# An antibody Fv against a bacterial biotin/lipoyl attachment protein

The binder covered a patch of strands and adjoining loops on a bacterial biotin/lipoyl attachment protein, where exposed methionines and other hydrophobic side chains lay among lysines and glutamates. All structures and binding effects described here were computed, and none was measured.

Target: MATTEVTSEVIGSVWKVEKAAGDALAEGDLIMILESMKMEIPVEAPVAGTLSELKVAPEDSVEEDQVLCLIES

Starting design: VH: EVKLQESGAELVKPGASVKLSCKASGYTFTDYFMDWVKQRPGQGLEWIGNIDPSDGDTNYNEKFKNKATLTVDTSSSTAYMQLSSLTSDDSAVYYCARDGGGDDYPGSLTLLFWGQGTSVTVSS VL: DIVMTQSQKFMSTSVGDRVSITCKASQNVEMIVSWYQQKPGKSPKPLIYWASNRITGVPDRFTGSRSGTDFTLTISNVQSEDLADYFCEQGKNFRMTFGAGTKLELK

The two are predicted to dock like this:
Amino acid sequence: MATTEVTSEVIGSVWKVEKAAGDALAEGDLIMILESMKMEIPVEAPVAGTLSELKVAPEDSVEEDQVLCLIES
Amino acid sequence: EVKLQESGAELVKPGASVKLSCKASGYTFTDYFMDWVKQRPGQGLEWIGNIDPSDGDTNYNEKFKNKATLTVDTSSSTAYMQLSSLTSDDSAVYYCARDGGGDDYPGSLTLLFWGQGTSVTVSS
Amino acid sequence: DIVMTQSQKFMSTSVGDRVSITCKASQNVEMIVSWYQQKPGKSPKPLIYWASNRITGVPDRFTGSRSGTDFTLTISNVQSEDLADYFCEQGKNFRMTFGAGTKLELK
Repeated sequence: MATTEVTSEVIGSVWKVEKAAGDALAEGDLIMILESMKMEIPVEAPVAGTLSELKVAPEDSVEEDQVLCLIES
Repeated sequence: EVKLQESGAELVKPGASVKLSCKASGYTFTDYFMDWVKQRPGQGLEWIGNIDPSDGDTNYNEKFKNKATLTVDTSSSTAYMQLSSLTSDDSAVYYCARDGGGDDYPGSLTLLFWGQGTSVTVSS
Repeated sequence: DIVMTQSQKFMSTSVGDRVSITCKASQNVEMIVSWYQQKPGKSPKPLIYWASNRITGVPDRFTGSRSGTDFTLTISNVQSEDLADYFCEQGKNFRMTFGAGTKLELK
């Protein structure tokens, strides 16, 4: 069992969340969309697993390297 | 309807400069980046750079940073690209294109709406 | 710079065939890849964004897919109006680069 932290690469905000805790993920699946400097940035699953925790919700501000969610694999 | 209307064809001499225009309509000009793309005859596409019309901030492809200057005039919803020190290698069609985004097209970093292109011919 | 390689410069096909056009990124670009169609004398037209999402109005026979850094545009049941140049493009880190293009021709 491994826990993977999915982090933000940008300063911005959460625009949409496309997955829920408990969802199965394949590598490359879209988890959520961030907004930074008028750009919509996809956040994808780096590994397959189960989305165990969402740490952010729509409209939340995010900082670079902030943990957005956890994947159990 | 989003529309990007580019200026007319240019025939210019080596060493000159030219300023191309791209008038935008059908959306809020300051909400989206405007990109410029070069295409030489029968060849592929090269990204030149982009500009945020709200503050004039620019990002350039390193290859074009000493060739192209991107500006905007928000009062006329018009983007400009000046090409300097023209050589025959600058002969191409130049497109303006608006980046994606918004509710209908969440694919930012995709060029969703393109102008018709401006042909620049550099000849002696 | 991130290089997008389209190894096939030309592809010959027939109406009704299935064709796959490939594009390989020189490093991880996540899903941030688009596909464009360009006919002679016309501006490029976007087909696919974020690797696999069709732009509104693009026929279902156009499908984008990804495996790691390998991206594929598949055209099923090719029609004569699909004969064009096809370009991939990546936008990772707010910098765009294009593949050199693949020309789809009739046999």

Binder residues carry H: (heavy chain) or L: (light chain), and target residues have no prefix. Numbering is sequential along each chain. Each round mutated the working design, the best up to that point, and was compared with it.

## CDR-H3 and the light-chain loops

Round 1 swapped in H:Gly102Thr and H:Pro106Tyr, and the binder was predicted to end up much weaker. In CDR-H3, the glycine backbone had hydrogen-bonded to Glu40 and the proline had rested against Trp15. The variant could not be placed reliably, perhaps because the larger side chains reshaped the loop.

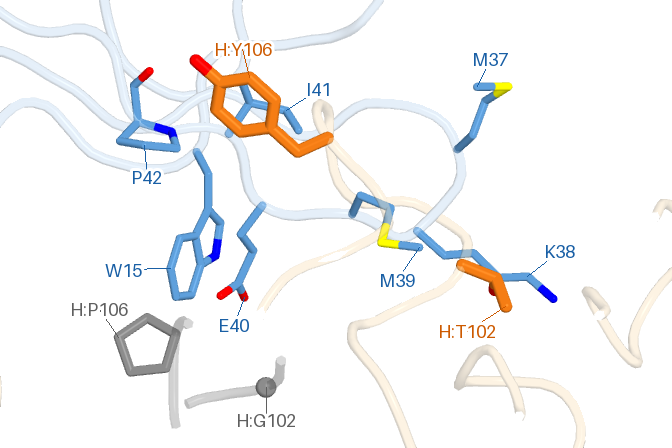
H:Gly102Thr and H:Pro106Tyr overlaid on the earlier pose near Trp15 and Glu40, with old side chains gray, new ones orange and target residues blue. In every panel, a dashed line is a polar contact in that particular model; only those that persist from model to model count as bonds in the text.

Upon H:Ser108Ile and L:Ile32Val in round 2, the modelled complex formed less readily. The CDR-H3 serine had contacted Met39 and Glu40 and hydrogen-bonded to the Glu40 backbone, whereas isoleucine, lacking a hydroxyl, only grazed Glu40. The CDR-L1 valine still met Pro42, making the serine's loss the likelier cause.

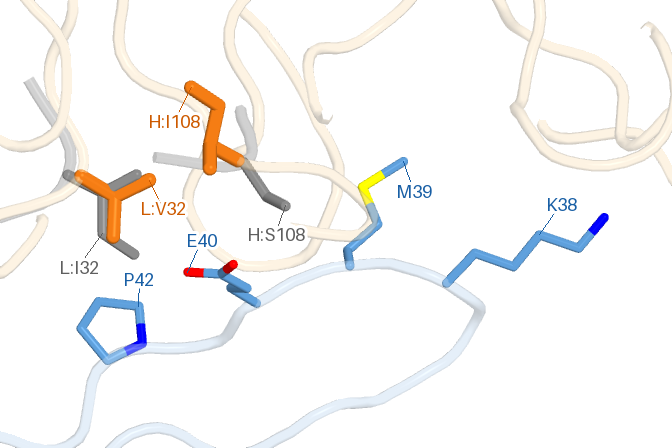
H:Ser108Ile and L:Ile32Val with Met39, Glu40 and Pro42.

For H:Gly102Leu, H:Leu109Asn and L:Met31Leu in round 3, predicted binding was greatly weakened. H:Leu109 had made hydrophobic contact with Met39, a poor role for polar asparagine. L:Met31 had lain against Leu30, Pro42 and Glu44, its backbone hydrogen-bonding to Glu44. No dependable pose emerged to apportion the blame.

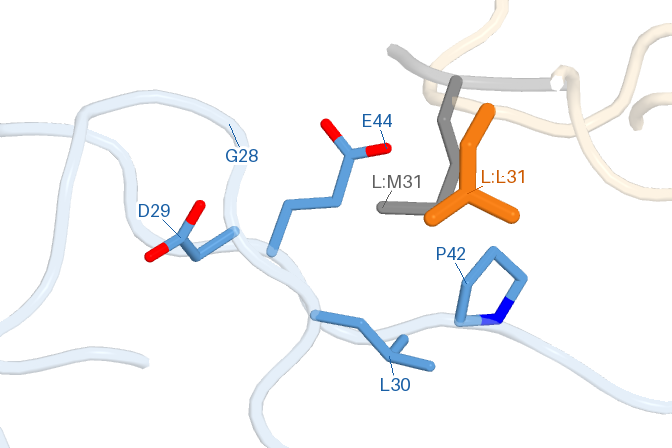
L:Met31Leu with Leu30, Pro42 and Glu44.

With H:Asp99Glu, H:Asp103Tyr and L:Trp50Val, round 4 gave a far weaker predicted binder with no settled pose. H:Asp99 had touched Met39, while H:Asp103 had no steady contact. The CDR-L2 tryptophan had spanned Ile33, Glu40 and Pro42, a surface that valine was probably too small to cover.

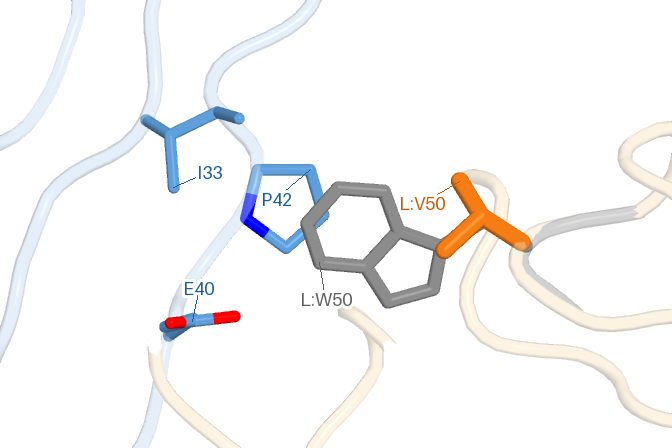
L:Trp50Val overlaid on the earlier pose beside Ile33, Glu40 and Pro42.

## The Lys38 and Glu44 edges

Upon H:Asp52Gln and L:Met31Lys in round 5, the complex was predicted to form far less readily, and its geometry was uncertain. Neutral glutamine could not keep the CDR-H2 aspartate's salt bridge to Lys38, and lysine introduced a charge where methionine had met Leu30 and Pro42.

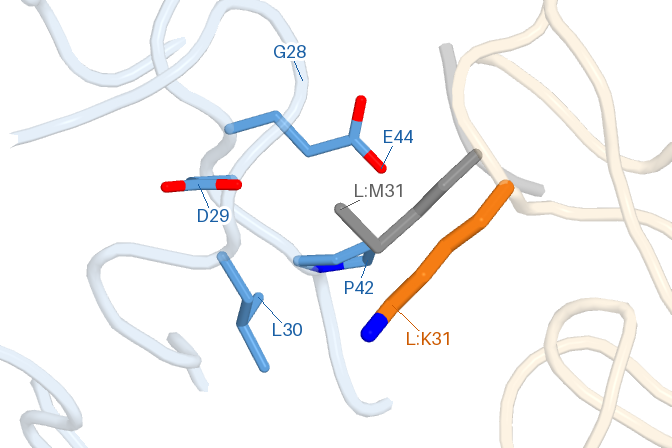
L:Met31Lys with Leu30, Pro42 and Glu44.

Round 6 combined H:Thr30Leu, L:Met31Leu and L:Ile32His, and computed binding fell sharply. The threonine in CDR-H1 had bonded to Lys38 through its backbone, which leucine could in principle also do. Branched leucine and polar histidine may have fitted poorly around Pro42, but no trustworthy pose was available to confirm this.

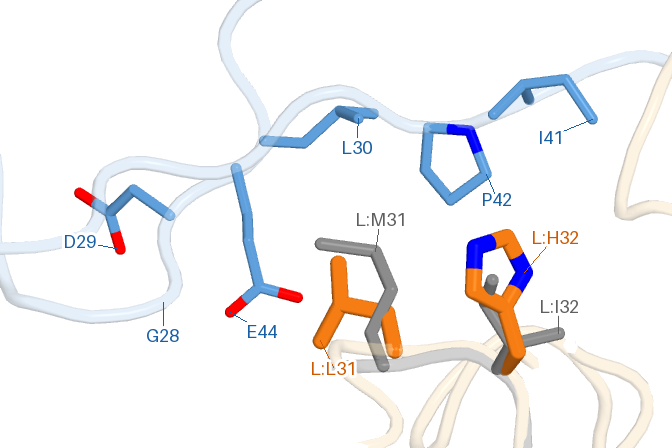
L:Met31Leu and L:Ile32His overlaid on the earlier pose near Leu30, Pro42 and Glu44.

Swapping in H:Pro106Phe and L:Met31Ala in round 7 left a much weaker predicted binder, again without a reliable placement. An aromatic ring replaced the compact proline beside Trp15, and alanine removed most of the side chain that had reached Leu30 and Pro42. Either could have been responsible.

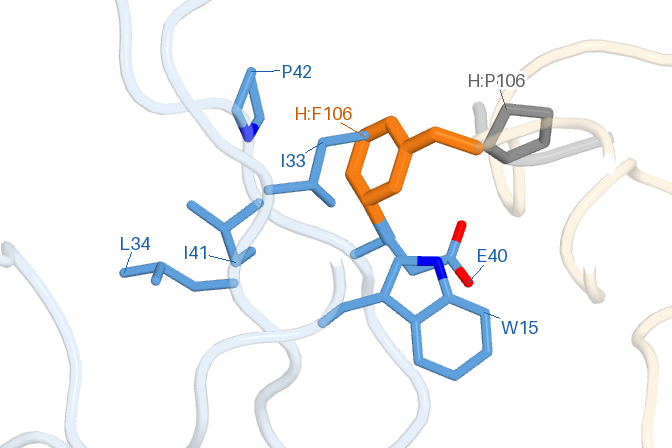
H:Pro106Phe with Trp15, Ile33 and Glu40.

## Around Met39 and Glu40

Upon H:Asp99Trp and H:Tyr105Lys in round 8, the modelled complex formed more readily. Tryptophan kept the aspartate's contact with Met39, and an indole plausibly suited that nonpolar side chain better than a carboxylate. H:Lys105, like the tyrosine, only brushed Glu40, although its charge may have helped. H:Pro106 lost contact with Trp15. Both mutations entered the working design.

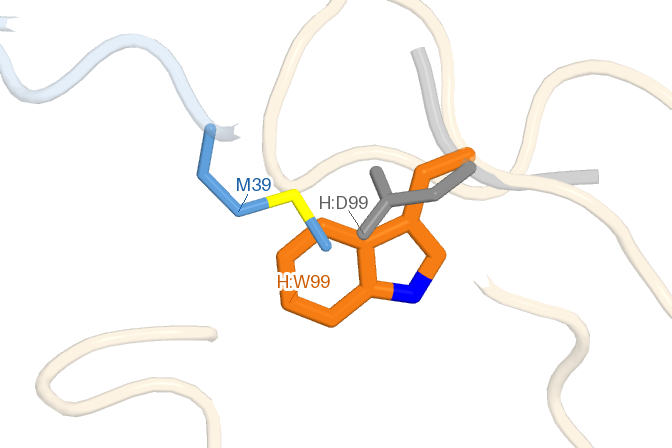
H:Asp99Trp with Met39.

For H:Ser54Leu and L:Met31Glu in round 9, predicted binding was severely weakened and no clear pose remained. Leucine could not supply the CDR-H2 serine's hydrogen bond to Lys38. Glutamate brought a negative charge to a hydrophobic contact beside Glu44, where repulsion was plausible.

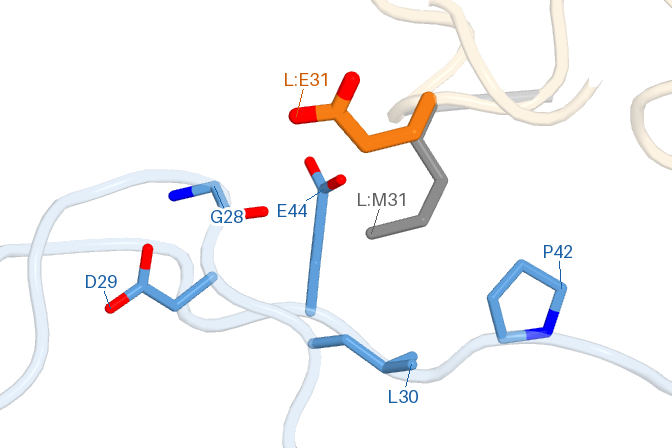
L:Met31Glu overlaid on the earlier pose near Leu30, Pro42 and Glu44.

Round 10 swapped in H:Pro106Leu, H:Leu109Val and L:Gly91Ser, and the binder was predicted to end up stronger. H:Val109 lay against Glu40, whereas the leucine had met Met39. The other two positions had no steady contact before or after. H:Ser108 traded its earlier Glu40 bond for a backbone-to-backbone one and gained a hydrogen bond to the Lys38 backbone, suggesting a better-seated loop. All three mutations were carried forward.

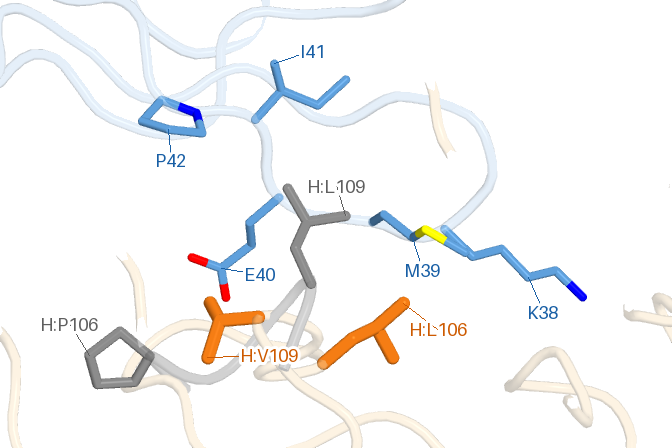
H:Leu109Val and H:Pro106Leu with Lys38, Met39 and Glu40.

Upon H:Ser108Pro and L:Glu30Lys in round 11, the complex was expected to form less readily. The CDR-L1 lysine turned a like-charge approach to Glu9 into a salt bridge and kept contact with Glu44, but L:Lys92 lost its own bridge to Glu9. Proline, with neither hydroxyl nor backbone NH, gave up the serine's hydrogen bonds and its Met39 contact, probably the greater cost.

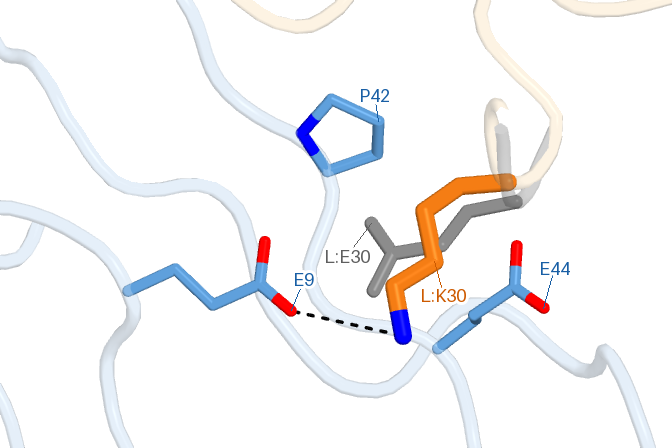
L:Glu30Lys with Glu9, Pro42 and Glu44.

With H:Leu106Gly and L:Ile32Asn in round 12, computed binding was greatly weakened, and the binder found no convincing position. The leucine had no steady contact, but glycine may have loosened CDR-H3. Asparagine offered Pro42 a polar amide in place of a hydrocarbon.

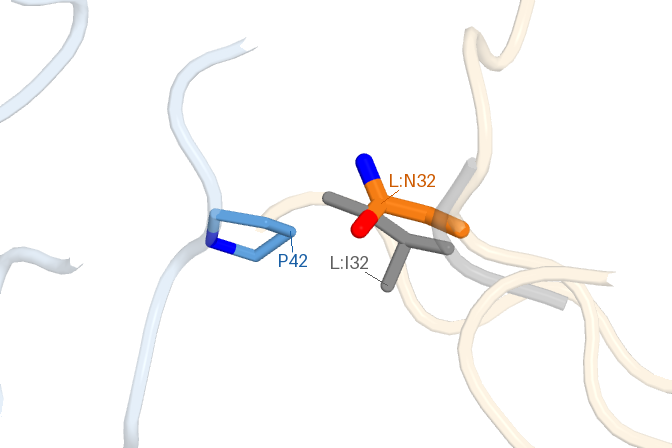
L:Ile32Asn overlaid on the earlier pose beside Pro42.

Swapping in H:Asp103Tyr and H:Gly107Val in round 13 gave a far weaker predicted binder. Both original residues had only skimmed Glu40. Tyrosine reached Lys16 and Ile33 and bonded to Glu40 through its backbone, while valine met Trp15, Glu35 and Glu40. However, H:Ser108 lost its bond to the Lys38 backbone, and L:Glu30 drew near the like-charged Glu44. These shifts only partly explained so large a drop.

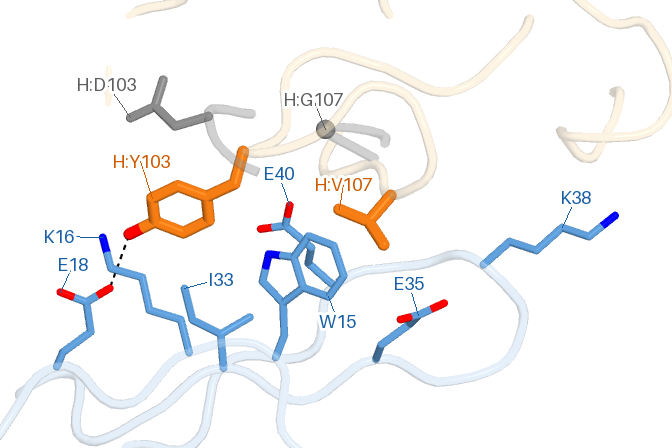
H:Asp103Tyr and H:Gly107Val with Trp15, Lys16, Ile33, Glu35 and Glu40.

## The Met37–Lys38 loop

Upon H:Asp52Tyr and L:Phe94Gly in round 14, the modelled complex formed more readily. Tyrosine lay against Met37 in place of the aspartate's salt bridge to Lys38, and glycine gave up the CDR-L3 phenylalanine's contacts with Ser36, Met37, Met39 and Ile41. Lys38 left H:Thr30, H:Phe33 and H:Ser54 for H:Tyr32 and a salt bridge with H:Asp31. Together, the mutations may have let this target loop settle more favorably, and both were kept.

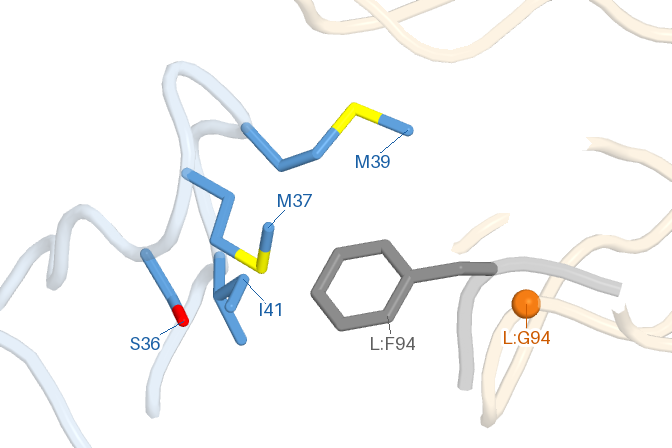
L:Phe94Gly with Ser36, Met37, Met39 and Ile41.

For H:Tyr32Met, H:Trp99Ile and L:Asn93Thr in round 15, predicted binding fell steeply. Methionine scarcely reached Lys38, which the tyrosine ring had supported, and H:Asp31 also packed less against that lysine. Isoleucine still met Met39, but H:Asp103 lost the Lys16 salt bridge and Glu40 hydrogen bond it made in the working design. L:93 had no steady contact in either form, so the lost aromatics were the likelier cause.

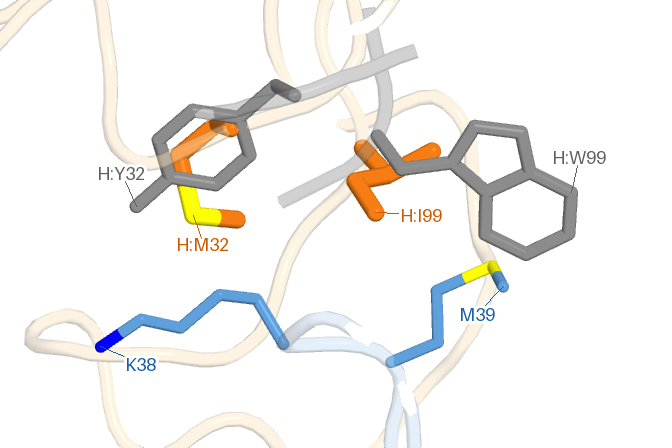
H:Trp99Ile and H:Tyr32Met with Lys38 and Met39.

With H:Tyr52Asn, H:Ser108Leu and L:Asn93Ser in round 16, the binder was predicted to end up much weaker. Asparagine lost the Met37 contact, and L:93 stayed off the target. Leucine touched Lys38 and Met39 and kept the backbone pairing with Glu40, but not the serine's bonds to Lys38. H:Asp31 gained a backbone bond to Lys38, yet neither it nor H:Tyr32 still packed there, suggesting a looser hold on the loop.

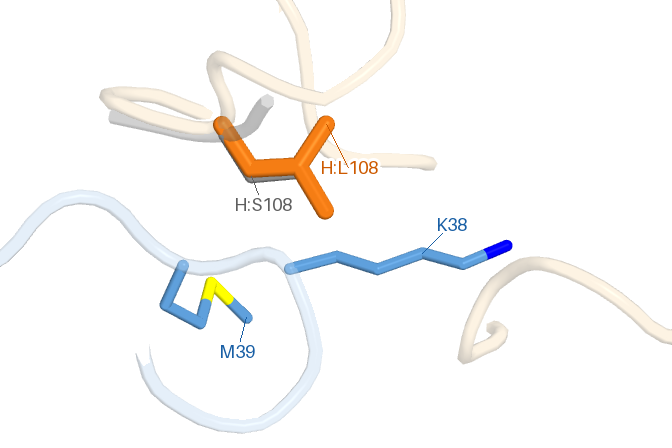
H:Ser108Leu with Lys38 and Met39.

Upon H:Gly102Arg and H:Ser108Gly in round 17, the computed complex formed less readily. Where glycine had grazed Glu40, arginine met Trp15, formed a salt bridge with Glu35 and paired its backbone with Lys38. H:Gly108, however, lost the serine's hydrogen bonds and Met39 contact. H:Asp103 left Lys16 and Glu40 for a salt bridge with Lys38, and H:Asp104 left Trp15. The new contacts apparently did not compensate.

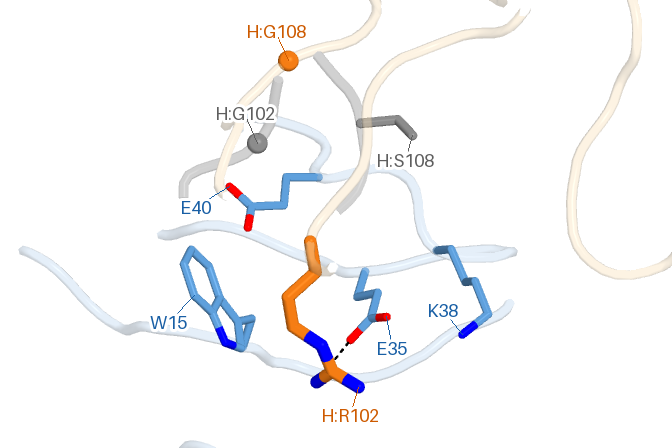
H:Gly102Arg and H:Ser108Gly with Trp15, Glu35, Lys38 and Glu40, the old binder overlaid on the new pose.

## The interface as a whole

The best design was that of round 14, carrying H:Asp52Tyr, H:Asp99Trp, H:Tyr105Lys, H:Pro106Leu, H:Leu109Val, L:Gly91Ser and L:Phe94Gly. It was predicted to bind far better than the starting design, with a confidently modelled interface.

Final design: VH: EVKLQESGAELVKPGASVKLSCKASGYTFTDYFMDWVKQRPGQGLEWIGNIYPSDGDTNYNEKFKNKATLTVDTSSSTAYMQLSSLTSDDSAVYYCARWGGGDDKLGSVTLLFWGQGTSVTVSS VL: DIVMTQSQKFMSTSVGDRVSITCKASQNVEMIVSWYQQKPGKSPKPLIYWASNRITGVPDRFTGSRSGTDFTLTISNVQSEDLADYFCEQSKNGRMTFGAGTKLELK

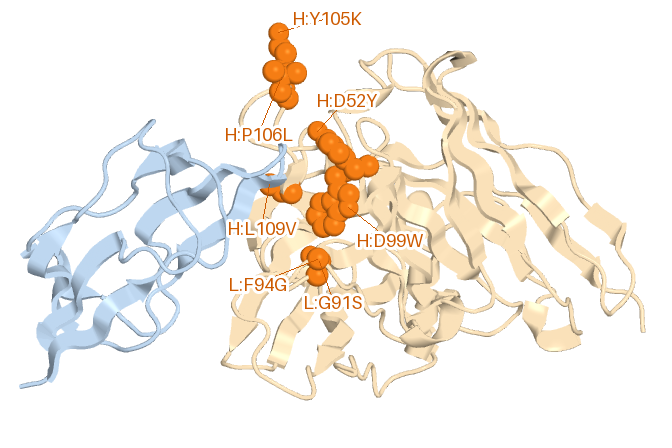
The whole final complex, with the target pale blue, the binder pale orange and side chains that differ from the start as orange spheres.

Because no mutation was tested alone, the preferences at single positions remained inferences. The predictions favored serine at H:108, hydrogen-bonded to the target backbone at Lys38 and Glu40, and aromatic side chains along the neighboring stretch: H:Tyr52 on Met37, H:Tyr32 on Lys38 and H:Trp99 on Met39. They also favored hydrophobic cover around Pro42 from L:Met31, L:Ile32 and L:Trp50. Complementary charges framed these contacts, with H:Asp31 at Lys38, H:Asp103 at Lys16, L:Arg66 at Glu44 and L:Lys92 at Glu9.

The predictions disfavored every variant that replaced H:Ser108, L:Met31 or L:Ile32, enlarged H:Gly102 or H:Gly107, or put an aromatic ring at H:103 or H:106. Extra contacts from a bulkier CDR-H3 were not favored when they came at the expense of its hydrogen bonds to the target backbone.